The target was ribosomal silencing factor RsfS from Bacillota.

Target sequence: MIFIIPEEFAQKIKEWIDNKNGFDIEVINVTEMTSIANYFVIASGSSERQVKAIADNIEYEAKELEIFPKGIEGQREGRWILLDYYDVIIHIFHAEERGFYSLEKLWKDSEVSR

Starting antibody Fv, numbered sequentially along each chain: VH: QVQLQESGPGLVKPSETLSLTCTVSGFSLRRNLWHWVRQAPGKGLEWLGVINNKGSTIYNTPFTSRLTISVDTSKNQFSLKLSSVTAADTAVYYCARGNLFGLDHWGQGTLVTVSS VL: EIVLTQSPDFQSVTPKEKVTITCRASQSLHEFLHWYQQKPDQSPKLLIKHASELQSGIPSRFSGSGSGTDFTLTINSLEAEDAATYYCQQTASDTLTFGQGTKLEIK

Folding the sequences together gives this model.
Amino acid sequence: MIFIIPEEFAQKIKEWIDNKNGFDIEVINVTEMTSIANYFVIASGSSERQVKAIADNIEYEAKELEIFPKGIEGQREGRWILLDYYDVIIHIFHAEERGFYSLEKLWKDSEVSR
Amino acid sequence: QVQLQESGPGLVKPSETLSLTCTVSGFSLRRNLWHWVRQAPGKGLEWLGVINNKGSTIYNTPFTSRLTISVDTSKNQFSLKLSSVTAADTAVYYCARGNLFGLDHWGQGTLVTVSS
Amino acid sequence: EIVLTQSPDFQSVTPKEKVTITCRASQSLHEFLHWYQQKPDQSPKLLIKHASELQSGIPSRFSGSGSGTDFTLTINSLEAEDAATYYCQQTASDTLTFGQGTKLEIK
Repeated sequence: MIFIIPEEFAQKIKEWIDNKNGFDIEVINVTEMTSIANYFVIASGSSERQVKAIADNIEYEAKELEIFPKGIEGQREGRWILLDYYDVIIHIFHAEERGFYSLEKLWKDSEVSR
Repeated sequence: QVQLQESGPGLVKPSETLSLTCTVSGFSLRRNLWHWVRQAPGKGLEWLGVINNKGSTIYNTPFTSRLTISVDTSKNQFSLKLSSVTAADTAVYYCARGNLFGLDHWGQGTLVTVSS
Repeated sequence: EIVLTQSPDFQSVTPKEKVTITCRASQSLHEFLHWYQQKPDQSPKLLIKHASELQSGIPSRFSGSGSGTDFTLTINSLEAEDAATYYCQQTASDTLTFGQGTKLEIK
């Protein structure tokens, strides 16, 4: 019986990643780019083990809110894990493989300040 | 309604600098990402680089020493300079708008020929 | 650098046929692969974004599928105006790359 809107869920995910010492955490509204989701949450871990731990913790915390993923990819290798939560898609990178980060960083840098 | 239009000299001499401008209408350059792509005659597409409205850039590796992309938000324009050109730089040059999901608007392209 | 290899390089096709074009990546892209159509003497046009999402205004006979390293563009009932060169392109890294292209010609 827990309702959470996509923006609130994305912010909780950011907190959960931060609590596991994930870094370079970005929340991106993608509603103007695609119809497949509302938010991307992107973050890095310093090792394959930490990347897996961050992803496992997200899944654990989401389950405590009765929120379940559509799917998870890349979990075995721990180099780039994708967690698909329908309206929120999460990308956890090993820091050495965060190529998407450069383009995403340019996008975030271009956003208009309030 | 978004339109991109390339402009600049169509003929450039070897060793000189190729200079092009993309004028954007119907959309603010302060949003999205702004790309240059080229296509040599009869060949495929080659990505050159990207710029945001703050002037931050990423360049394709072969061009990092010769390529400069710049932006003028007051004119809603972004520009390309490619130094020390050779005949291998002869191509149709496109400007394009993008986000994280590809290049959704393209200019019509302008042919630049490098010839003495 | 992520290399994208398309297959075939050329294909001569008959209207109404189903056409399949593939794109193989040198490393996983998850779903950050996009497809473009370029008709003779025209600019490229975005057809499919994020592996399978049809761009607004593109006919439903076009579809995309795949993830990871293997991707497919399908034209379910070829029209004469679909004669063009098709490119895949990735945004999974900071250096964007295109496939080498697949040229479709009408018999």

All structures and effects on binding described here came from computation, and none was measured experimentally.

## Variant 1

Heavy p.Leu33Tyr was expected to weaken binding greatly. In CDR-H1, leucine had rested against target Leu103, Leu106 and Trp107. The variant could not be placed reliably on the target, so a poor fit of the larger, more polar ring was only an inference. The starting antibody remained the working design.

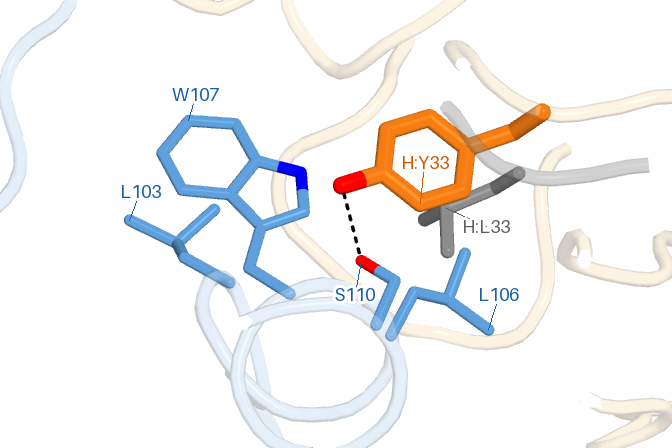
Heavy p.Leu33Tyr, with the old side chain in gray, the new one in orange, and target Leu103, Leu106, Trp107 and Ser110 in blue. In every panel, a dashed line is a polar contact in that particular model; the description keeps to bonds found in a majority of the models.

## Variant 2

Heavy p.Val50Phe and p.Lys54Arg, both in CDR-H2, left the predicted hold on the target looser than the working design's. Phe50 reached target Leu103 and Leu106, where valine had only grazed Leu106. Arg54 traded lysine's hydrogen bond to the backbone of target Asp109 for a salt bridge. Heavy Asn32 and Asn99 both lost contact with target Trp107, which may have outweighed the gains.

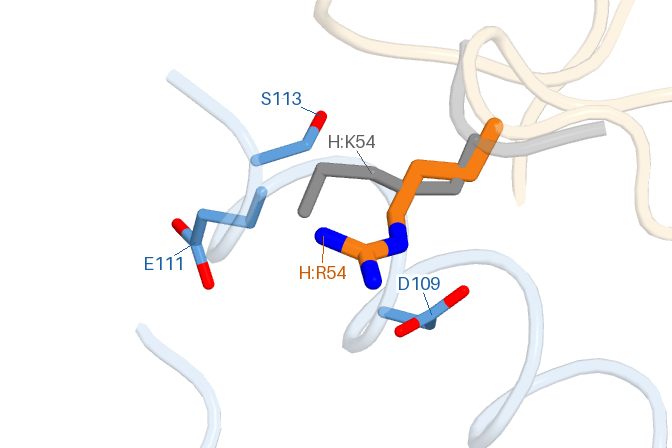
Heavy p.Lys54Arg beside target Asp109, Glu111 and Ser113.

## Variant 3

For heavy p.Asn53Gly and p.Thr57Val, the prediction was reduced binding. Asn53 had leaned on target Ser110 and Thr57 had brushed Leu106, but neither CDR-H2 replacement kept a stable contact. Heavy Asn52 also lost its hydrogen bond to target Asp109, perhaps because glycine loosened the loop.

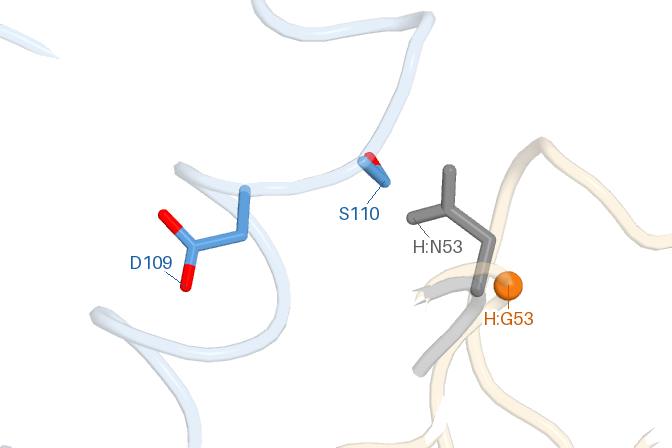
Heavy p.Asn53Gly beside target Asp109 and Ser110.

## Variant 4

In silico, heavy p.Phe101Tyr with light p.Glu53Ser lowered affinity. In CDR-H3, tyrosine kept phenylalanine's contacts with target Met33, Thr34 and Phe40 and added Ile36. In CDR-L2, the shorter serine gave up glutamate's hydrogen bonds to target Thr34 and Ser35, and light Lys49 lost its bond to the target Met33 backbone. These polar losses were a plausible cause, although neither mutation was tested alone.

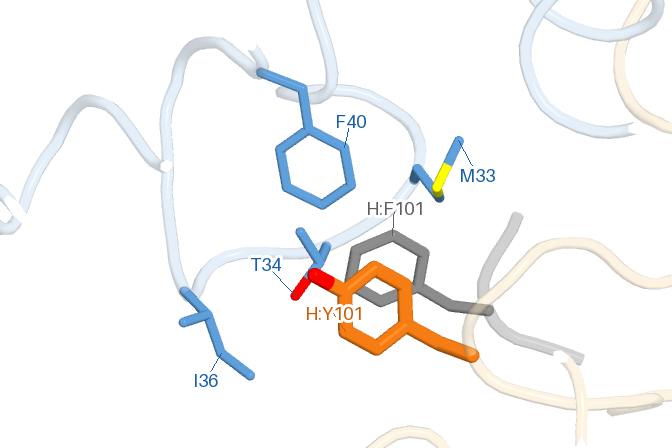
Heavy p.Phe101Tyr beside target Met33, Thr34, Ile36 and Phe40.

## Variant 5

Heavy p.Val50Leu was expected to weaken binding. Leucine only skimmed target Leu103 and Leu106, adding little over valine. Heavy Arg31 gained contact with target Glu111, but heavy Asn32 again parted from target Trp107. Both larger residues tried at position 50 thus seemed to disturb nearby packing.

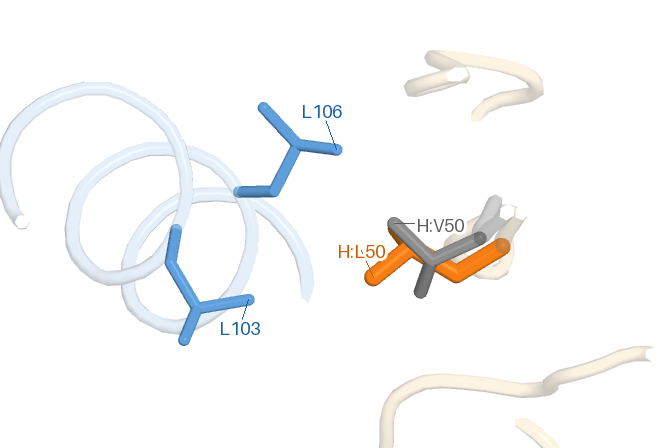
Heavy p.Val50Leu beside target Leu103 and Leu106.

## Variant 6

Heavy p.Asn52Leu left the modelled hold much looser than the working design's. This CDR-H2 asparagine had hydrogen-bonded to target Asp109 and the Leu106 backbone. Leucine, similar in size but nonpolar, could make neither bond and merely grazed target Lys105. The antibody shifted, and heavy Asn32 and Leu33 came away from target Trp107, suggesting that the bonds had helped position it.

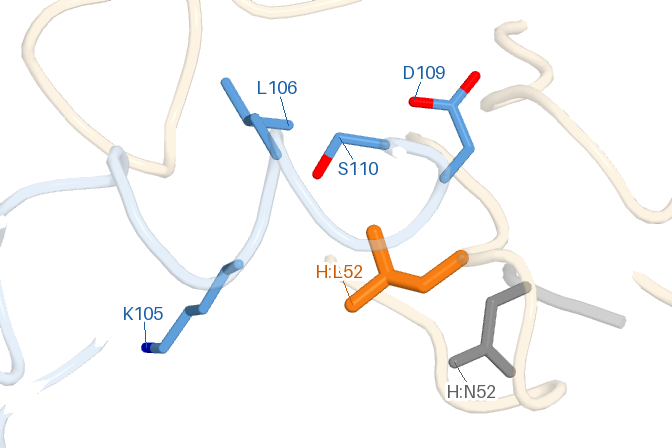
Heavy p.Asn52Leu beside target Lys105, Leu106, Asp109 and Ser110.

## Variant 7

For heavy p.Asn99Phe with light p.His30Met, the prediction was enhanced binding. In CDR-H3, asparagine had contacted target Met33 and Trp107. Phenylalanine also reached Ile28, Leu103 and Glu104, covering a largely hydrophobic patch suited to an aromatic ring.

In CDR-L1, methionine retained histidine's packing against target Trp80 and Leu82 but lost its hydrogen bonds to Glu73 and the Trp80 backbone. A salt bridge from heavy Arg31 to target Glu32 also disappeared. The added packing probably compensated, though the gain belonged to the pair. Both mutations entered the working design.

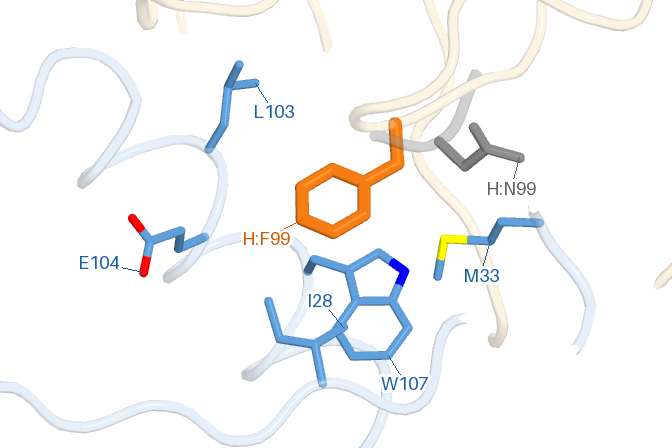
Heavy p.Asn99Phe beside target Ile28, Met33, Leu103, Glu104 and Trp107.

## Variant 8

In silico, heavy p.Arg31Trp and p.Phe101Glu lowered affinity sharply. In CDR-H1, Trp31 engaged target Arg114, whereas arginine had only brushed Trp107. Glu101 kept phenylalanine's contacts with target Met33 and Thr34 but lost Val30 and Phe40. Placing a charge against this nonpolar surface was the likelier liability, though the mutations were not separated.

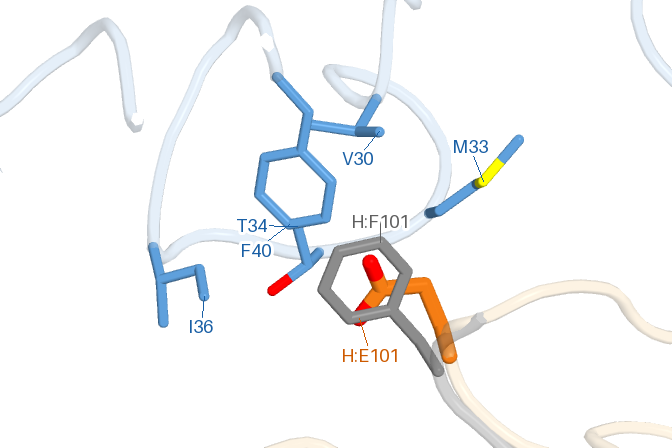
Heavy p.Phe101Glu beside target Val30, Met33, Thr34, Ile36 and Phe40.

## Variant 9

Heavy p.Lys54Asn was expected to improve binding. Lysine had engaged only target Asp109, through packing, a salt bridge and a bond to its backbone. Asparagine gave up the salt bridge but hydrogen-bonded to the Asp109 side chain and the backbones of target Asp109, Val112 and Arg114, while lying against Ser113. Heavy Arg30 and Asn53 gained bonds to the target backbone too.

A compact amide, able to both donate and accept hydrogen bonds, apparently suited the target's C-terminal tail better than a long cation. The mutation joined the working design.

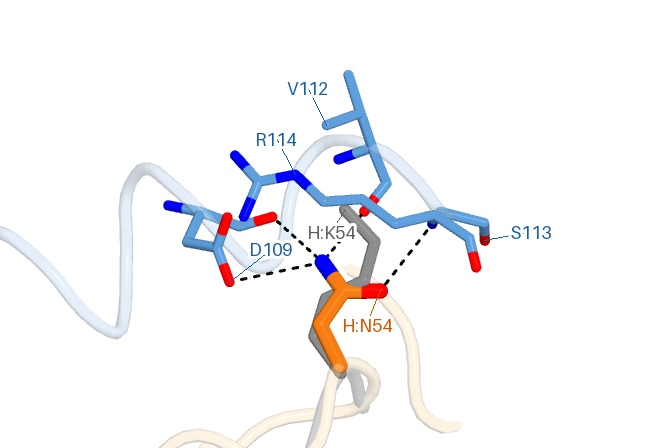
Heavy p.Lys54Asn beside target Asp109, Val112, Ser113 and Arg114.

## Variant 10

Light p.Met30Arg left the predicted hold about as it was. Arginine preserved methionine's contact with target Trp80 and added a hydrogen bond to its backbone. The contacts did not explain why this brought no clear benefit, and the working design kept methionine.

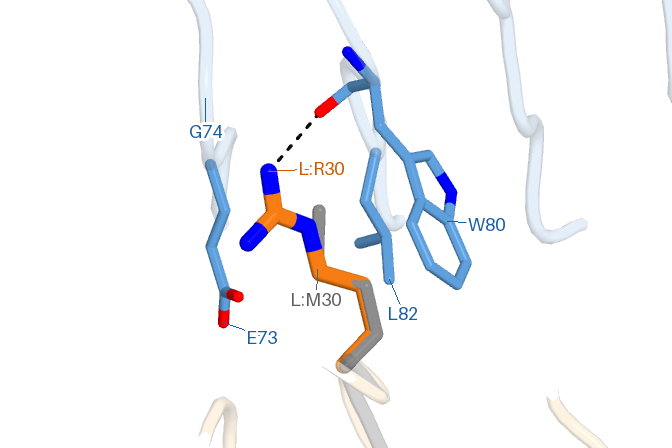
Light p.Met30Arg beside target Glu73, Gly74, Trp80 and Leu82.

## Variant 11

For light p.Ala92Tyr, the prediction was greatly reduced binding. In CDR-L3, alanine had lightly touched target Trp80, Gly99 and Phe100. Tyrosine pressed against the latter two and bonded to the target backbone at Glu97 and Phe100. However, light Phe32 lost target Trp80, light Asp94 lost its backbone bond with target Gly99, and heavy Ile58 lost target Leu103. The added bulk seemed to displace established contacts.

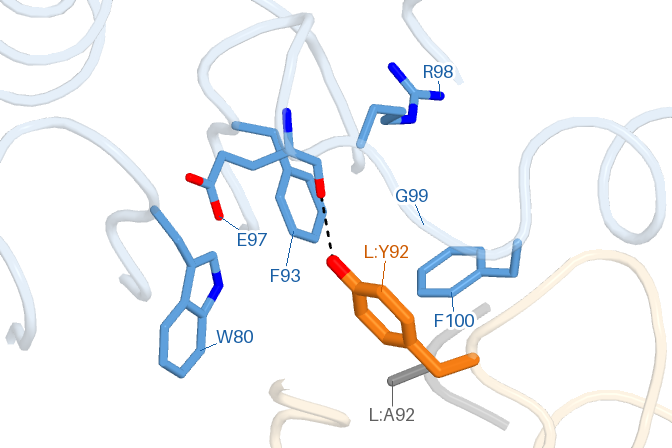
Light p.Ala92Tyr beside target Trp80, Glu97, Gly99 and Phe100.

## Variant 12

In silico, heavy p.Phe99Val lowered affinity sharply. Valine retained target Trp107 but no longer reached Ile28, Met33, Leu103 or Glu104. This single mutation supported the importance of Phe99 and implied that the patch required reach as well as hydrophobicity.

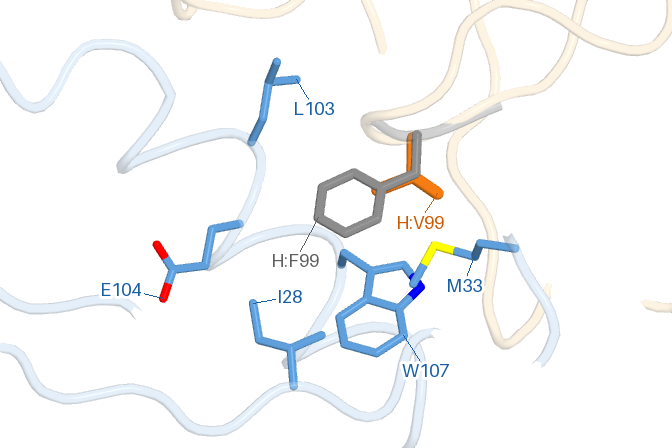
Heavy p.Phe99Val beside target Ile28, Met33, Leu103, Glu104 and Trp107.

## Variant 13

Light p.Glu53Arg was expected to weaken binding greatly. Arginine lay against target Ile36, abandoning glutamate's hydrogen bonds to Thr34 and Ser35, and some heavy-chain contacts also lapsed. Serine had lost the same bonds in variant 4, suggesting that this target loop favored an acceptor with glutamate's length.

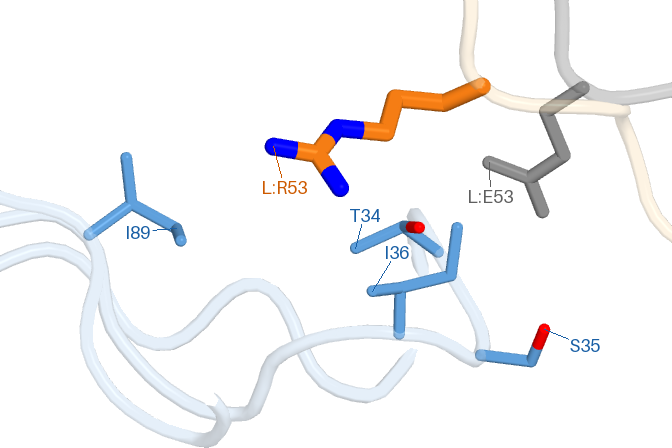
Light p.Glu53Arg beside target Thr34, Ser35, Ile36 and Ile89.

## Variant 14

Heavy p.Ile58Tyr and p.Phe99Asn left the computed hold much looser than the working design's. In CDR-H2, Tyr58 kept target Ser102 but lost isoleucine's contacts with Leu103 and Leu106. Of phenylalanine's broad patch, Asn99 retained only target Met33. Both mutations removed hydrophobic packing, so either could have contributed.

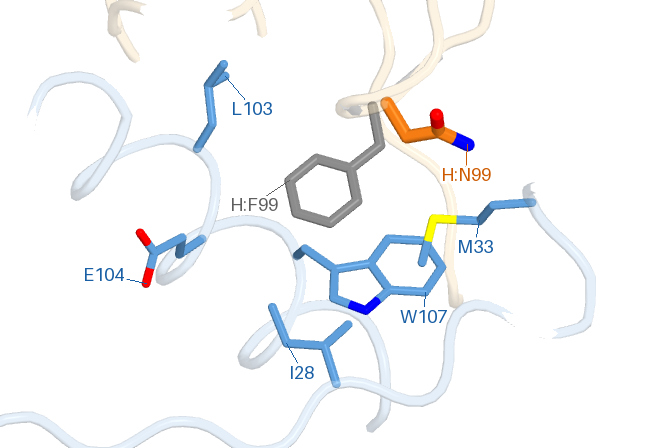
Heavy p.Phe99Asn beside target Ile28, Met33, Leu103, Glu104 and Trp107.

## Variant 15

For heavy p.Asn52His with light p.Leu29Trp, the prediction was greatly reduced binding. Asn52 had bonded to target Asp109 and the Leu106 backbone, while Leu29 in CDR-L1 had only grazed target Trp80. No dependable model of the complex emerged, so contacts could not show which larger side chain was responsible.

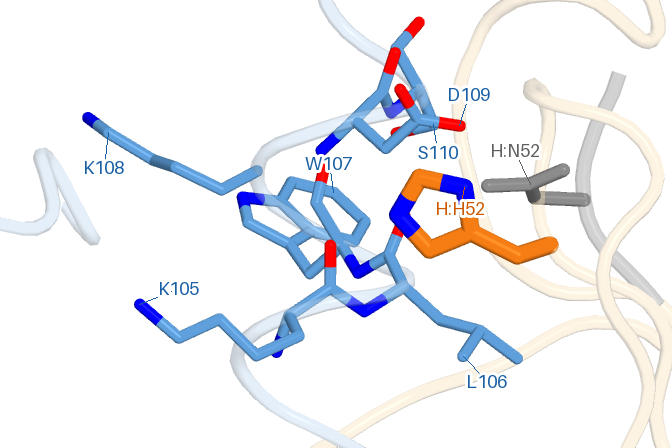
Heavy p.Asn52His, laid onto the working design's pose, beside target Lys105, Leu106, Trp107 and Asp109.

## The resulting design

The best design carried heavy p.Lys54Asn, heavy p.Asn99Phe and light p.His30Met. It had a confidently modelled interface and was predicted to bind far better than the starting antibody.

Final sequence: VH: QVQLQESGPGLVKPSETLSLTCTVSGFSLRRNLWHWVRQAPGKGLEWLGVINNNGSTIYNTPFTSRLTISVDTSKNQFSLKLSSVTAADTAVYYCARGFLFGLDHWGQGTLVTVSS VL: EIVLTQSPDFQSVTPKEKVTITCRASQSLMEFLHWYQQKPDQSPKLLIKHASELQSGIPSRFSGSGSGTDFTLTINSLEAEDAATYYCQQTASDTLTFGQGTKLEIK

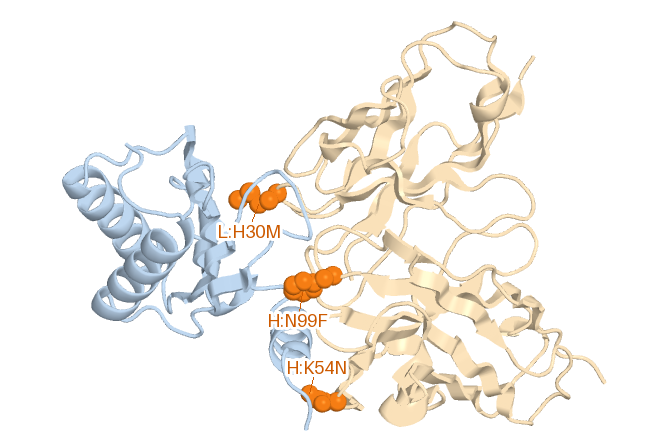
The final complex, with the target in pale blue, the antibody in pale orange and the changed side chains as orange spheres.

The predictions favored a hydrophobic center. Heavy Phe99 spanned target Ile28, Met33, Leu103 and Trp107, while heavy Phe101 covered target Val30 and Phe40. Aliphatic heavy Leu33 and Ile58 lay along the target helix around Leu106, and light Phe32 met an aromatic cluster that included target Trp80.

Around that center, they favored well-placed hydrogen bonds: asparagines at heavy 52, 53 and 54 for the target stretch from Leu106 to Arg114, and glutamate at light 53 for target Thr34 and Ser35. Light 30 tolerated either methionine or arginine. They disfavored extra bulk at heavy 33, heavy 50 and light 92, a small side chain at heavy 99, loss of the amide at heavy 52, charge reversal at light 53 and, probably, a negative charge at heavy 101.